Reading the interface of a nanobody, edit by edit

The target is a bacterial protein containing a pyruvate/ketoisovalerate oxidoreductase catalytic domain. Its site includes the loop around His143 and Leu144, a hydrophobic patch around Ile2 and Phe25, strand residues His69, Leu92 and Lys111, and the C-terminal stretch around Glu180.

Target: MIEIKFKGRGGQGAVIASEILGRAFFLEGKYPQSFSIFGNERRGAPVFGFLRVDNEPILLKCQIKHPDHLIILDLSLTHEQEIFKELKPDGLILINSSKEMNSFANLKRFKIGLIDAGAIARSAGLGDTFNTAMLGAYVRLTHLVRMDTLIDAVRTMVPARVEENVRAVREAYEQTKVYEIEG

Starting nanobody: QVQLVESGGGLVQAGGSLRLSCAASGALSDFYTMTWFRQAPGKEREFVAAVDKSGDFTTYLPSVKGRFTISRDNAKNTVYLQMSSLKPEDTAVYYCGGIRLGSSSSSGGPGYWGQGTQVTVSS

Here is the predicted structure of the unmutated complex.
């Protein structure tokens, strides 16, 4: 079982991103379970998307307290101490930021993916709609779904600007920086 | 520096089986996801299979699902691709790859790749 948490603010599409990724896993014959938790639903309040995926049907109904993967759409929602408590010791974290990888050196015990999804979304003609780009970065980081499958899910589920979203997903896959151990 | 070395390729008749191995020169546990890709003559490199760090979560190209099995043995620093019911369209160079934990000095670069092993399936 893989447990995934999306952390974003209202309007950043954390919930729909979790649902698109769940669709991609479903299309590959896996069993996704998605749900969400809202803080204050408007005005940039915290929004959390959750996804469980397994090889078999999921009967769990409890919250995800210790995810395998954290997907950070908005870094302002998260402090490093919270990450160490929340993310599993061998966990993976994907961060949307324009900062350099060295800014995250304290997190090196985790697998770190880094992407400026905002810049990719603007370049693709999506303005500030960067949630689908984060999914392209997730596939680059994990390869737990195929890019073709993710793109099919994106085409089916995004409400508008389908080709722009597909372009952003492909570009994010290519541009994701991965924290690697130096020799 | 970690290196990945594929072996176990060869010539096989259609319907036959092969087991590919990928030996890591360092700790395989440093790799989150291990993958197999393949490249047929004149074609782009194609995803074949992936396995997560636990060994329990796997992903397959639809055309190989049910015929190929990926596994990893972190104690032996080895990833396997068990191939059965081989078809001529499975003919390719097979590459083992993975995405490793650690800092990156190169942005957007590919993960680690081996040199490849040739699989040829005759009709």
């Amino acid at each position: 079982m893989i447990e995934i948490k999306f952390k974003g603010r209202g309007g950043q599409g954390a919930v729909i991103a979790s649902e698109i990724l769940g669709r991609a896993f479903f299309l590959e014959g896996k069993y996704p379970q998605s749900f969400s938790i809202f803080g204050n639903e408007r005005r940039g309040a915290p929004v959390f998307g959750f996804l469980r995926v397994d090889n078999e049907p999921i009967l769990l109904k409890c919250q995800i307290k210790h995810p395998d993967h954290l997907i950070i759409l908005d870094l302002s929602l998260t402090h490093e101490q919270e990450i160490f408590k929340e993310l599993k010791p061998d966990g993976l974290i994907l961060i949307n930021s324009s900062k350099e990888m060295n800014s995250f050196a304290n997190l090196k015990r985790f697998k770190i993916g880094l992407i400026d999804a905002g810049a990719i979304a603007r370049s693709a003609g999506l303005g500030d709609t960067f949630n689908t780009a984060m999914l392209g970065a997730y596939v680059r980081l994990t390869h737990l779904v195929r890019m073709d499958t993710l793109i099919d899910a994106v085409r089916t589920m995004v409400p508008a600007r389908v080709e722009e979203n597909v372009r952003a997903v492909r570009e994010a896959y290519e541009q994701t920086k991965v924290y690697e151990i130096e020799g | 520096q970690v290196q990945l070395v594929e072996s176990g390729g060869g010539l096989v008749q259609a319907g036959g089986s092969l087991r590919l191995s990928c030996a890591a020169s360092g700790a395989l546990s440093d790799f989150y996801t291990m993958t197999w890709f393949r490249q047929a003559p004149g074609k782009e490199r194609e995803f074949v299979a992936a396995v997560d760090k636990s060994g329990d979560f796997t992903t397959y190209l639809p055309s190989v699902k049910g015929r190929f099995t990926i596994s990893r043995d972190n104690a032996k620093n080895t990833v396997y691709l068990q191939m059965s019911s081989l078809k001529p369209e499975d003919t390719a160079v097979y590459y083992c790859g993975g995405i490793r934990l650690g800092s990156s000095s190169s942005s957007g670069g590919p993960g680690y790749w081996g040199q490849g092993t040739q699989v040829t399936v005759s009709s």

All structures and binding changes here come from computer prediction, not laboratory measurement. Numbering runs sequentially along each chain, without an antibody scheme. Edited residues belong to the binder, and the partners they touch to the target. Each trial modifies the working design, the best so far.

1. Problem: In CDR3, Leu101 rests against target Lys111, and Gly109 grazes Arg140. What does Leu101Thr + Gly109Leu do? Solution: The predicted effect is negative, and no reliable pose emerges. Smaller, polar threonine may cover the lysine's hydrocarbon stem less well, though either edit could be responsible.

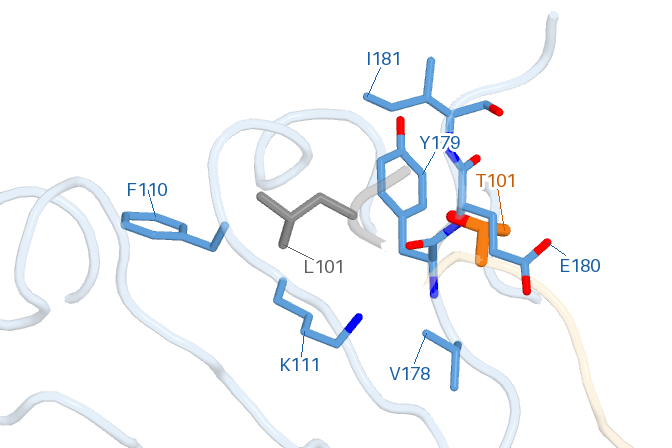
Leu101Thr near target Lys111 and Val178, with old side chains gray, new ones orange and target residues blue. These views use one predicted model apiece and draw its polar contacts as dashes; the description keeps to bonds found in a majority of the models.

2. Problem: Thr35 in CDR1 lies against target His143, and Leu101 against Lys111. How does Thr35Asn + Leu101Phe fare? Solution: It is predicted to strengthen binding greatly and becomes the working design. Asn35 keeps the histidine contact. Phe101 reaches Leu92, Lys111, Ile112, Leu141 and Val178, and forms a backbone hydrogen bond with Ile181. The ring plausibly fills a hydrophobic hollow, although its contribution is not isolated.

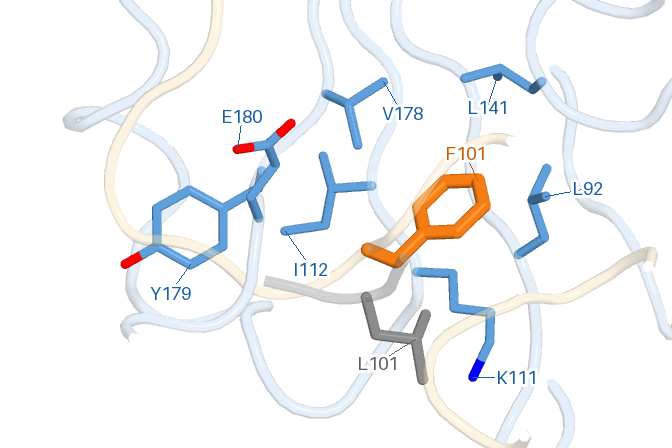
Leu101Phe among target Leu92, Lys111, Ile112, Leu141 and Val178.

3. Problem: Asp30 in CDR1 brushes target Lys111 and Ile181, while Phe101 occupies the hollow. What follows from Asp30Ser + Phe101Leu? Solution: The predicted effect is strongly negative, with no dependable pose. Leucine probably fills less of the hollow, and removing a negative charge near Lys111 may add to the cost.

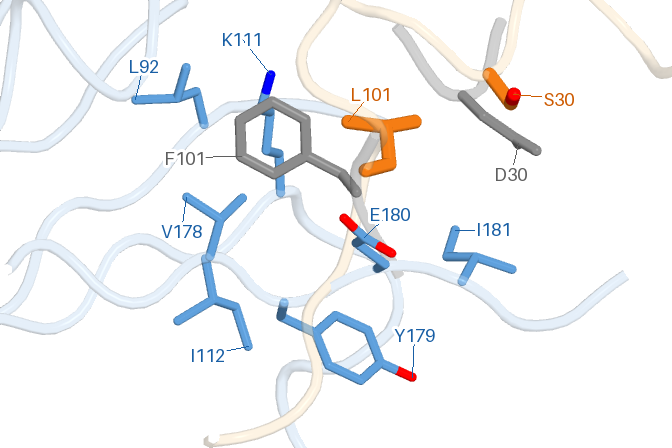
Phe101Leu and Asp30Ser near target Leu92, Lys111 and Ile181.

4. Problem: In CDR2, Lys53 forms a salt bridge with target Asp90, and Phe57 nestles among Ile2, Phe25, Lys30, Val53, Asp54 and Leu144. Gly102 bonds backbone to backbone with Tyr179 and Ile181. What about Lys53Asn + Phe57Glu + Gly102Asn? Solution: Predicted binding weakens sharply, and the placement becomes uncertain. Likely costs include losing the salt bridge and putting a charge on a largely oily patch.

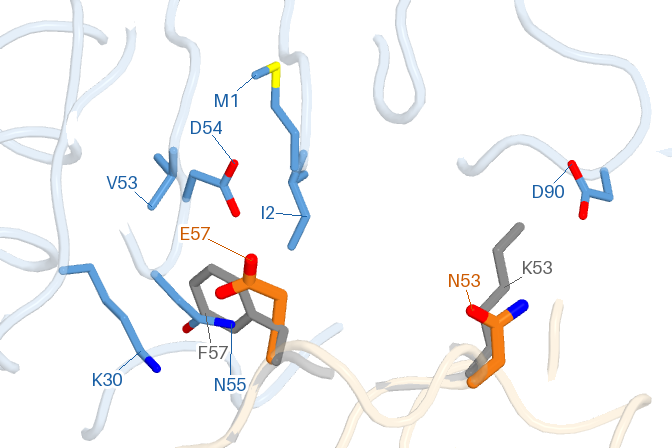
Phe57Glu and Lys53Asn near target Ile2, Val53 and Asp90.

5. Problem: Phe101 sits in the hollow, with Gly102 alongside target Tyr179 and Ile181. What does Phe101Trp + Gly102Gln bring? Solution: The pair is predicted to weaken binding greatly and yields no trustworthy pose. Tryptophan may be too large, or glutamine may hinder a backbone shape that glycine adopts easily.

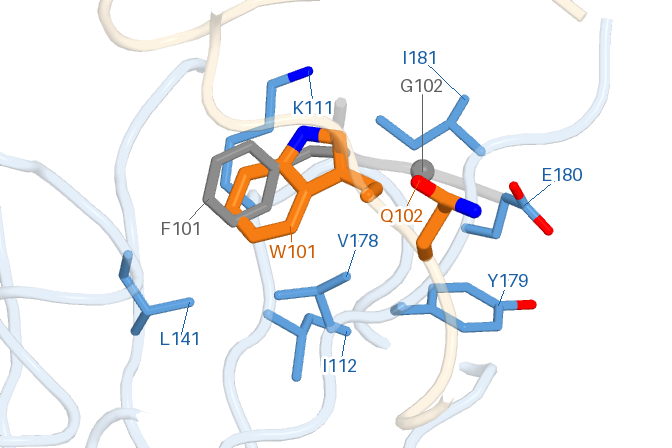
Phe101Trp and Gly102Gln near target Leu141, Val178 and Tyr179.

6. Problem: In CDR3, Ser103 hydrogen-bonds to the backbone of target Tyr179 and Glu180 and leans on Glu180 and Ile181. Ser107 skims Thr176. How does Ser103Lys + Ser107Pro compare? Solution: The predicted effect is positive, so both edits join the working design. Lys103 only grazes Tyr179 and Glu180, and Pro107 has no lasting partner, so contacts do not explain the gain. Proline might stiffen the loop.

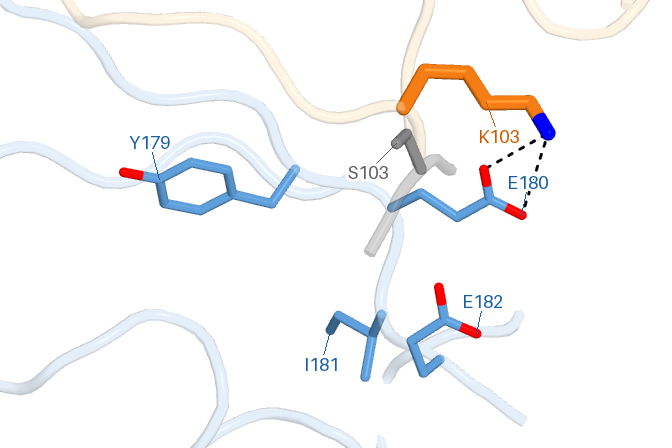
Ser103Lys beside target Tyr179, Glu180 and Ile181.

7. Problem: Tyr32 in CDR1 hydrogen-bonds to target His69 and also touches Lys111, Thr142 and Leu144. The backbones of Asp56 and Gly109 bond to Asn55 and Arg140, respectively. What comes of Tyr32Glu + Asp56Thr + Gly109Ile? Solution: The trio is predicted to strengthen binding and is carried forward. Glu32 keeps the His69 bond, meets Leu92 and adds a salt bridge to Lys111. Thr56 retains its backbone bond, while Ile109 has no stable contact. Charge pairing is a plausible, unisolated cause.

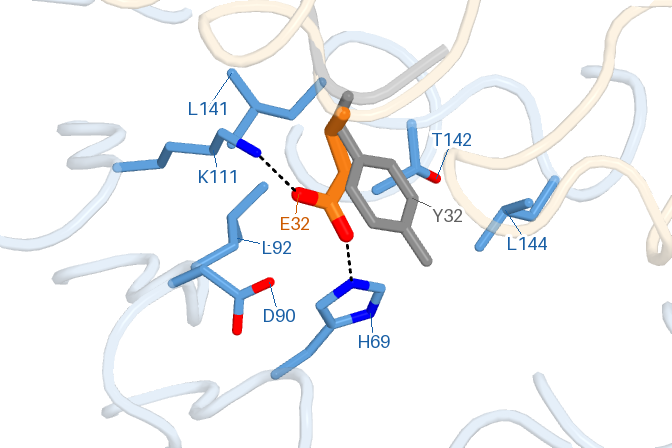
Tyr32Glu near target His69, Leu92 and Lys111.

8. Problem: Phe31 in CDR1 brushes target Lys111. Ser104 lies against Glu180 and Glu182, sharing a backbone bond with Glu180. What does Phe31Leu + Ser104His change? Solution: Predicted binding falls steeply. Leu31 still brushes Lys111, but His104 keeps only Glu182, and binder Lys103 loses its packing against target Lys108. The bulkier histidine may loosen CDR3 from the target's tail.

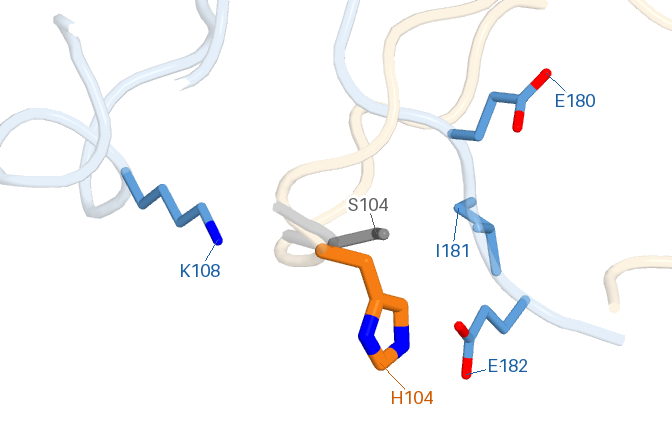
Ser104His near target Lys108, Glu180 and Glu182.

9. Problem: Glu32 pairs with target His69 and Lys111, and Phe101 fills the hollow. What happens with Glu32Tyr + Phe101Leu? Solution: The predicted effect is strongly negative, leaving the pose in doubt. Giving up both the salt bridge and the ring probably explains it, in unknown shares.

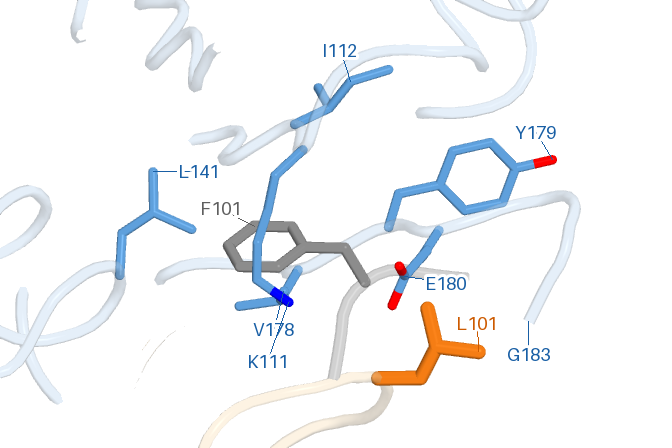
Phe101Leu near target Ile112, Leu141 and Val178.

10. Problem: Thr59 in CDR2 hydrogen-bonds to the backbone of target Leu144 and touches Leu144 and Val145. Gly102 and Gly108 make backbone bonds with Tyr179 and Val178, respectively. How does Thr59Met + Gly102Tyr + Gly108Val do? Solution: It is predicted to weaken binding severely, and no convincing complex forms. Methionine lacks threonine's hydroxyl, and side chains at the glycines may crowd the paired backbones.

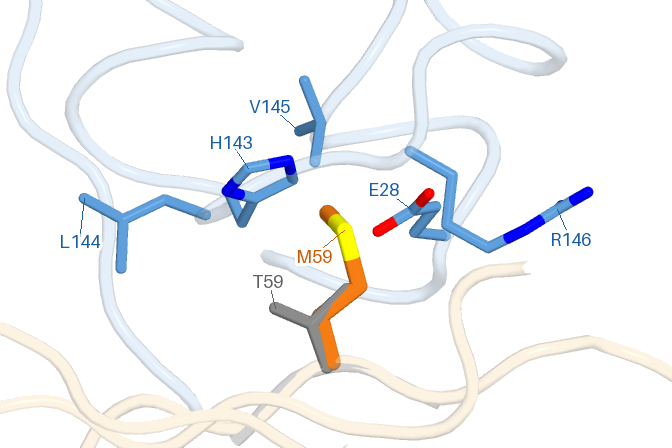
Thr59Met beside target Leu144 and Val145.

11. Problem: Phe101 holds the hollow, while Lys103 now hydrogen-bonds with target Lys108 and Glu180. Where does Phe101Pro + Lys103Ser lead? Solution: To a large predicted loss, without a reliable pose. Proline lacks the ring's reach and constrains the backbone, while serine may be too short for the Lys108 contacts.

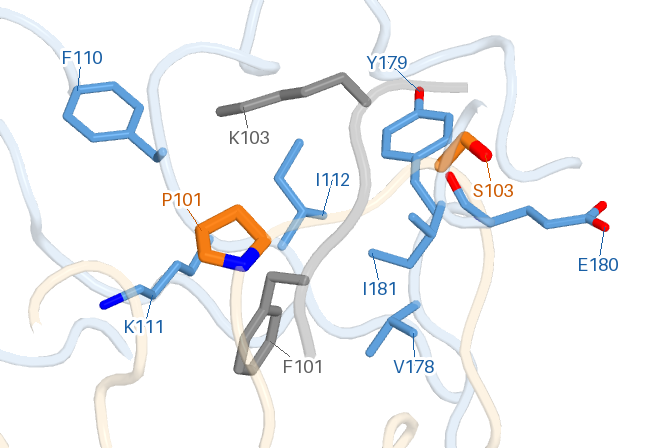
Lys103Ser and Phe101Pro near target Lys111, Val178 and Glu180.

12. Problem: The backbone of Ser29 in CDR1 bonds to target Lys111, Thr59 bonds to Leu144, and Ile99 in CDR3 rests on Arg140 and Leu141. What results from Ser29Pro + Thr59Arg + Ile99Val? Solution: The predicted effect is heavily negative, and the pose is unresolved. Proline may distort CDR1, arginine may fit poorly where a short hydroxyl side chain sat, and valine offers less surface.

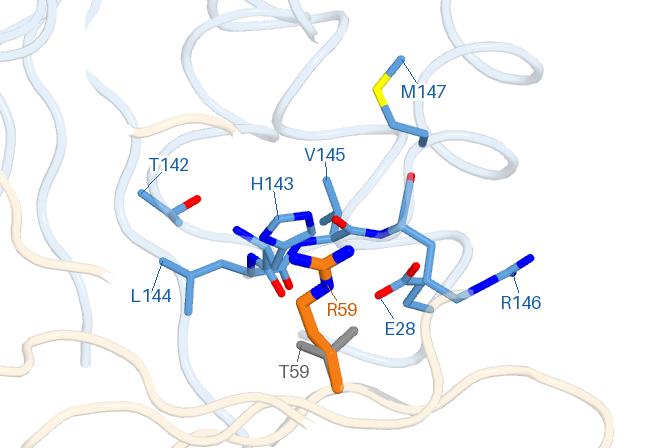
Thr59Arg near target Leu144, Val145 and Arg146.

13. Problem: Glu32 engages target His69, Leu92 and Lys111, and Arg100 in CDR3 lies on Ile181. How does Glu32His + Arg100Ser fare? Solution: Binding is predicted to weaken greatly. His32 still touches Leu92 and Lys111 but loses the hydrogen bond and salt bridge, while Ser100 merely skims Val178. Binder Lys53 also loses its bond to Asp90's backbone. Packing at position 32 apparently cannot make up for these combined losses.

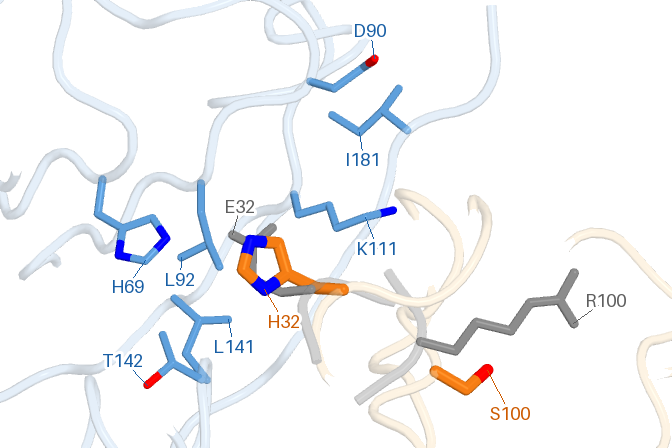
Glu32His and Arg100Ser near target His69, Lys111 and Ile181.

14. Problem: Arg100 touches target Ile181, and Ser105 lightly meets Asn102, Lys108 and Tyr179. What does Arg100Met + Ser105Tyr do? Solution: The predicted effect is strongly negative, and the binder shifts. Met100 has no steady partner, Tyr105 grazes Ser36 and Ile37, and binder Lys103 loses its Glu180 bond. These changes suggest a displaced CDR3.

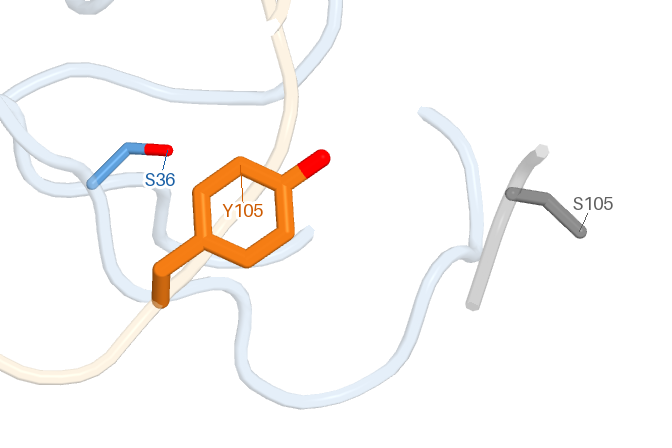
Ser105Tyr near target Ser36.

15. Problem: Thr33 in CDR1 bonds to the backbone of target Thr142, and Phe101 sits in the hollow. Pro110 bonds through its backbone to Arg140 and lies along Thr176, Lys177 and Val178. What about Thr33Ala + Phe101Pro + Pro110Glu? Solution: Predicted binding drops sharply. The binder adopts another pose in which none of the new residues holds a contact, probably because several supports disappear together.

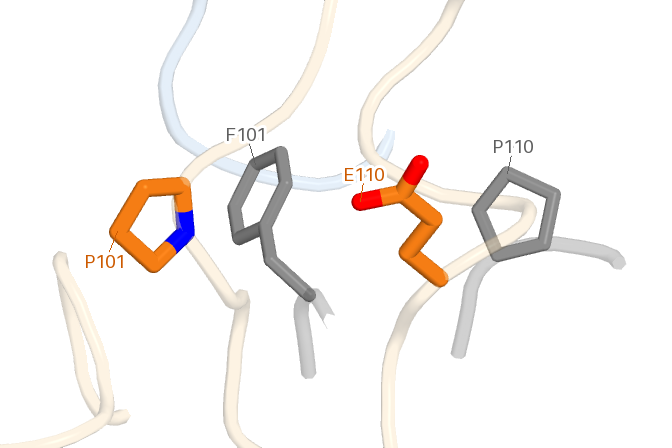
Close-up of Phe101Pro and Pro110Glu.

16. Problem: Arg100 meets target Ile181, Lys103 meets Lys108 and Glu180, and binder Gly108 pairs with Val178. What follows from Arg100Phe + Lys103Arg + Gly108Asn? Solution: The set is predicted to weaken binding greatly, with no settled pose. Both positive residues are altered and a glycine is lost, which may upset the loop's fit, but the cause cannot be singled out.

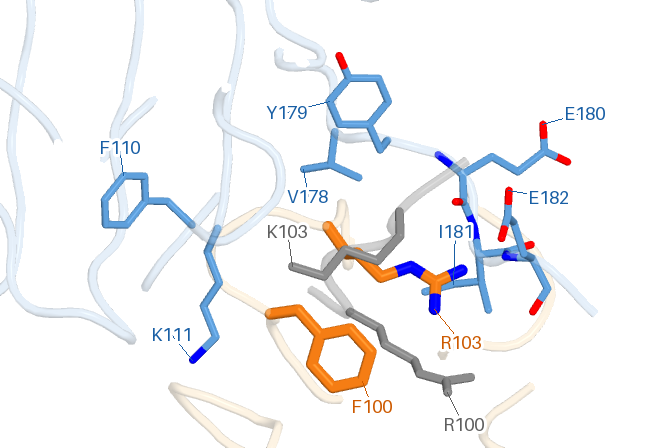
Lys103Arg and Arg100Phe near target Glu180 and Ile181.

17. Problem: Phe57 covers the patch around target Ile2, Ile99 touches Arg140 and Leu141, and Pro110 lines Thr176 to Val178. How does Phe57Thr + Ile99Phe + Pro110Ser compare? Solution: The predicted effect is strongly negative, and placement is unreliable. Threonine and serine probably sacrifice nonpolar packing, while a ring at 99 may be too bulky.

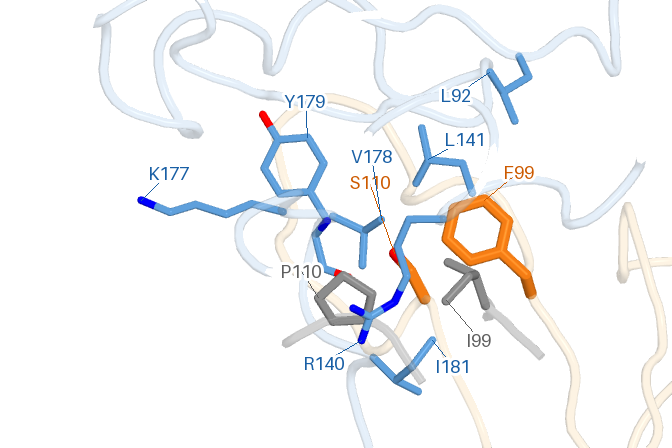
Ile99Phe and Pro110Ser near target Arg140, Leu141 and Lys177.

The best design comes from trial 7 and carries Tyr32Glu + Thr35Asn + Asp56Thr + Leu101Phe + Ser103Lys + Ser107Pro + Gly109Ile. It is predicted to bind far more strongly than the start, with a confidently modelled interface.

Final nanobody: QVQLVESGGGLVQAGGSLRLSCAASGALSDFETMNWFRQAPGKEREFVAAVDKSGTFTTYLPSVKGRFTISRDNAKNTVYLQMSSLKPEDTAVYYCGGIRFGKSSSPGIPGYWGQGTQVTVSS

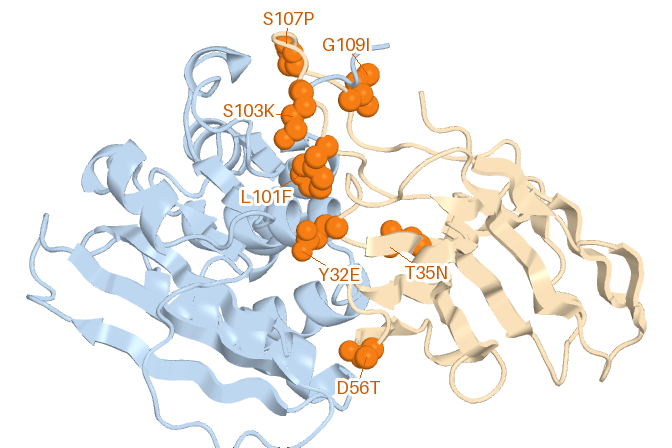
The final complex, with the target pale blue, the binder pale orange and changed side chains as orange spheres.

What does this target want? Every trial combines edits, so single-position preferences are inferences. The predictions favor phenylalanine at binder position 101, in the hollow formed by target Leu92, Ile112, Leu141 and Val178, and at 57, on the Ile2 and Phe25 patch. They favor complementary charges, with Glu32 facing target Lys111 and Lys53 facing Asp90, and threonines at 33 and 59 to bond with the backbone of target Thr142 and Leu144. In CDR3 they favor keeping Ile99, Arg100, Lys103 and Pro110, with small residues at 102, 104 and 108 where the backbones pair.

The predictions argue against shrinking or enlarging Phe101, making position 57 polar, removing those charges or hydroxyls, and adding bulk where CDR3 pairs with the target's tail.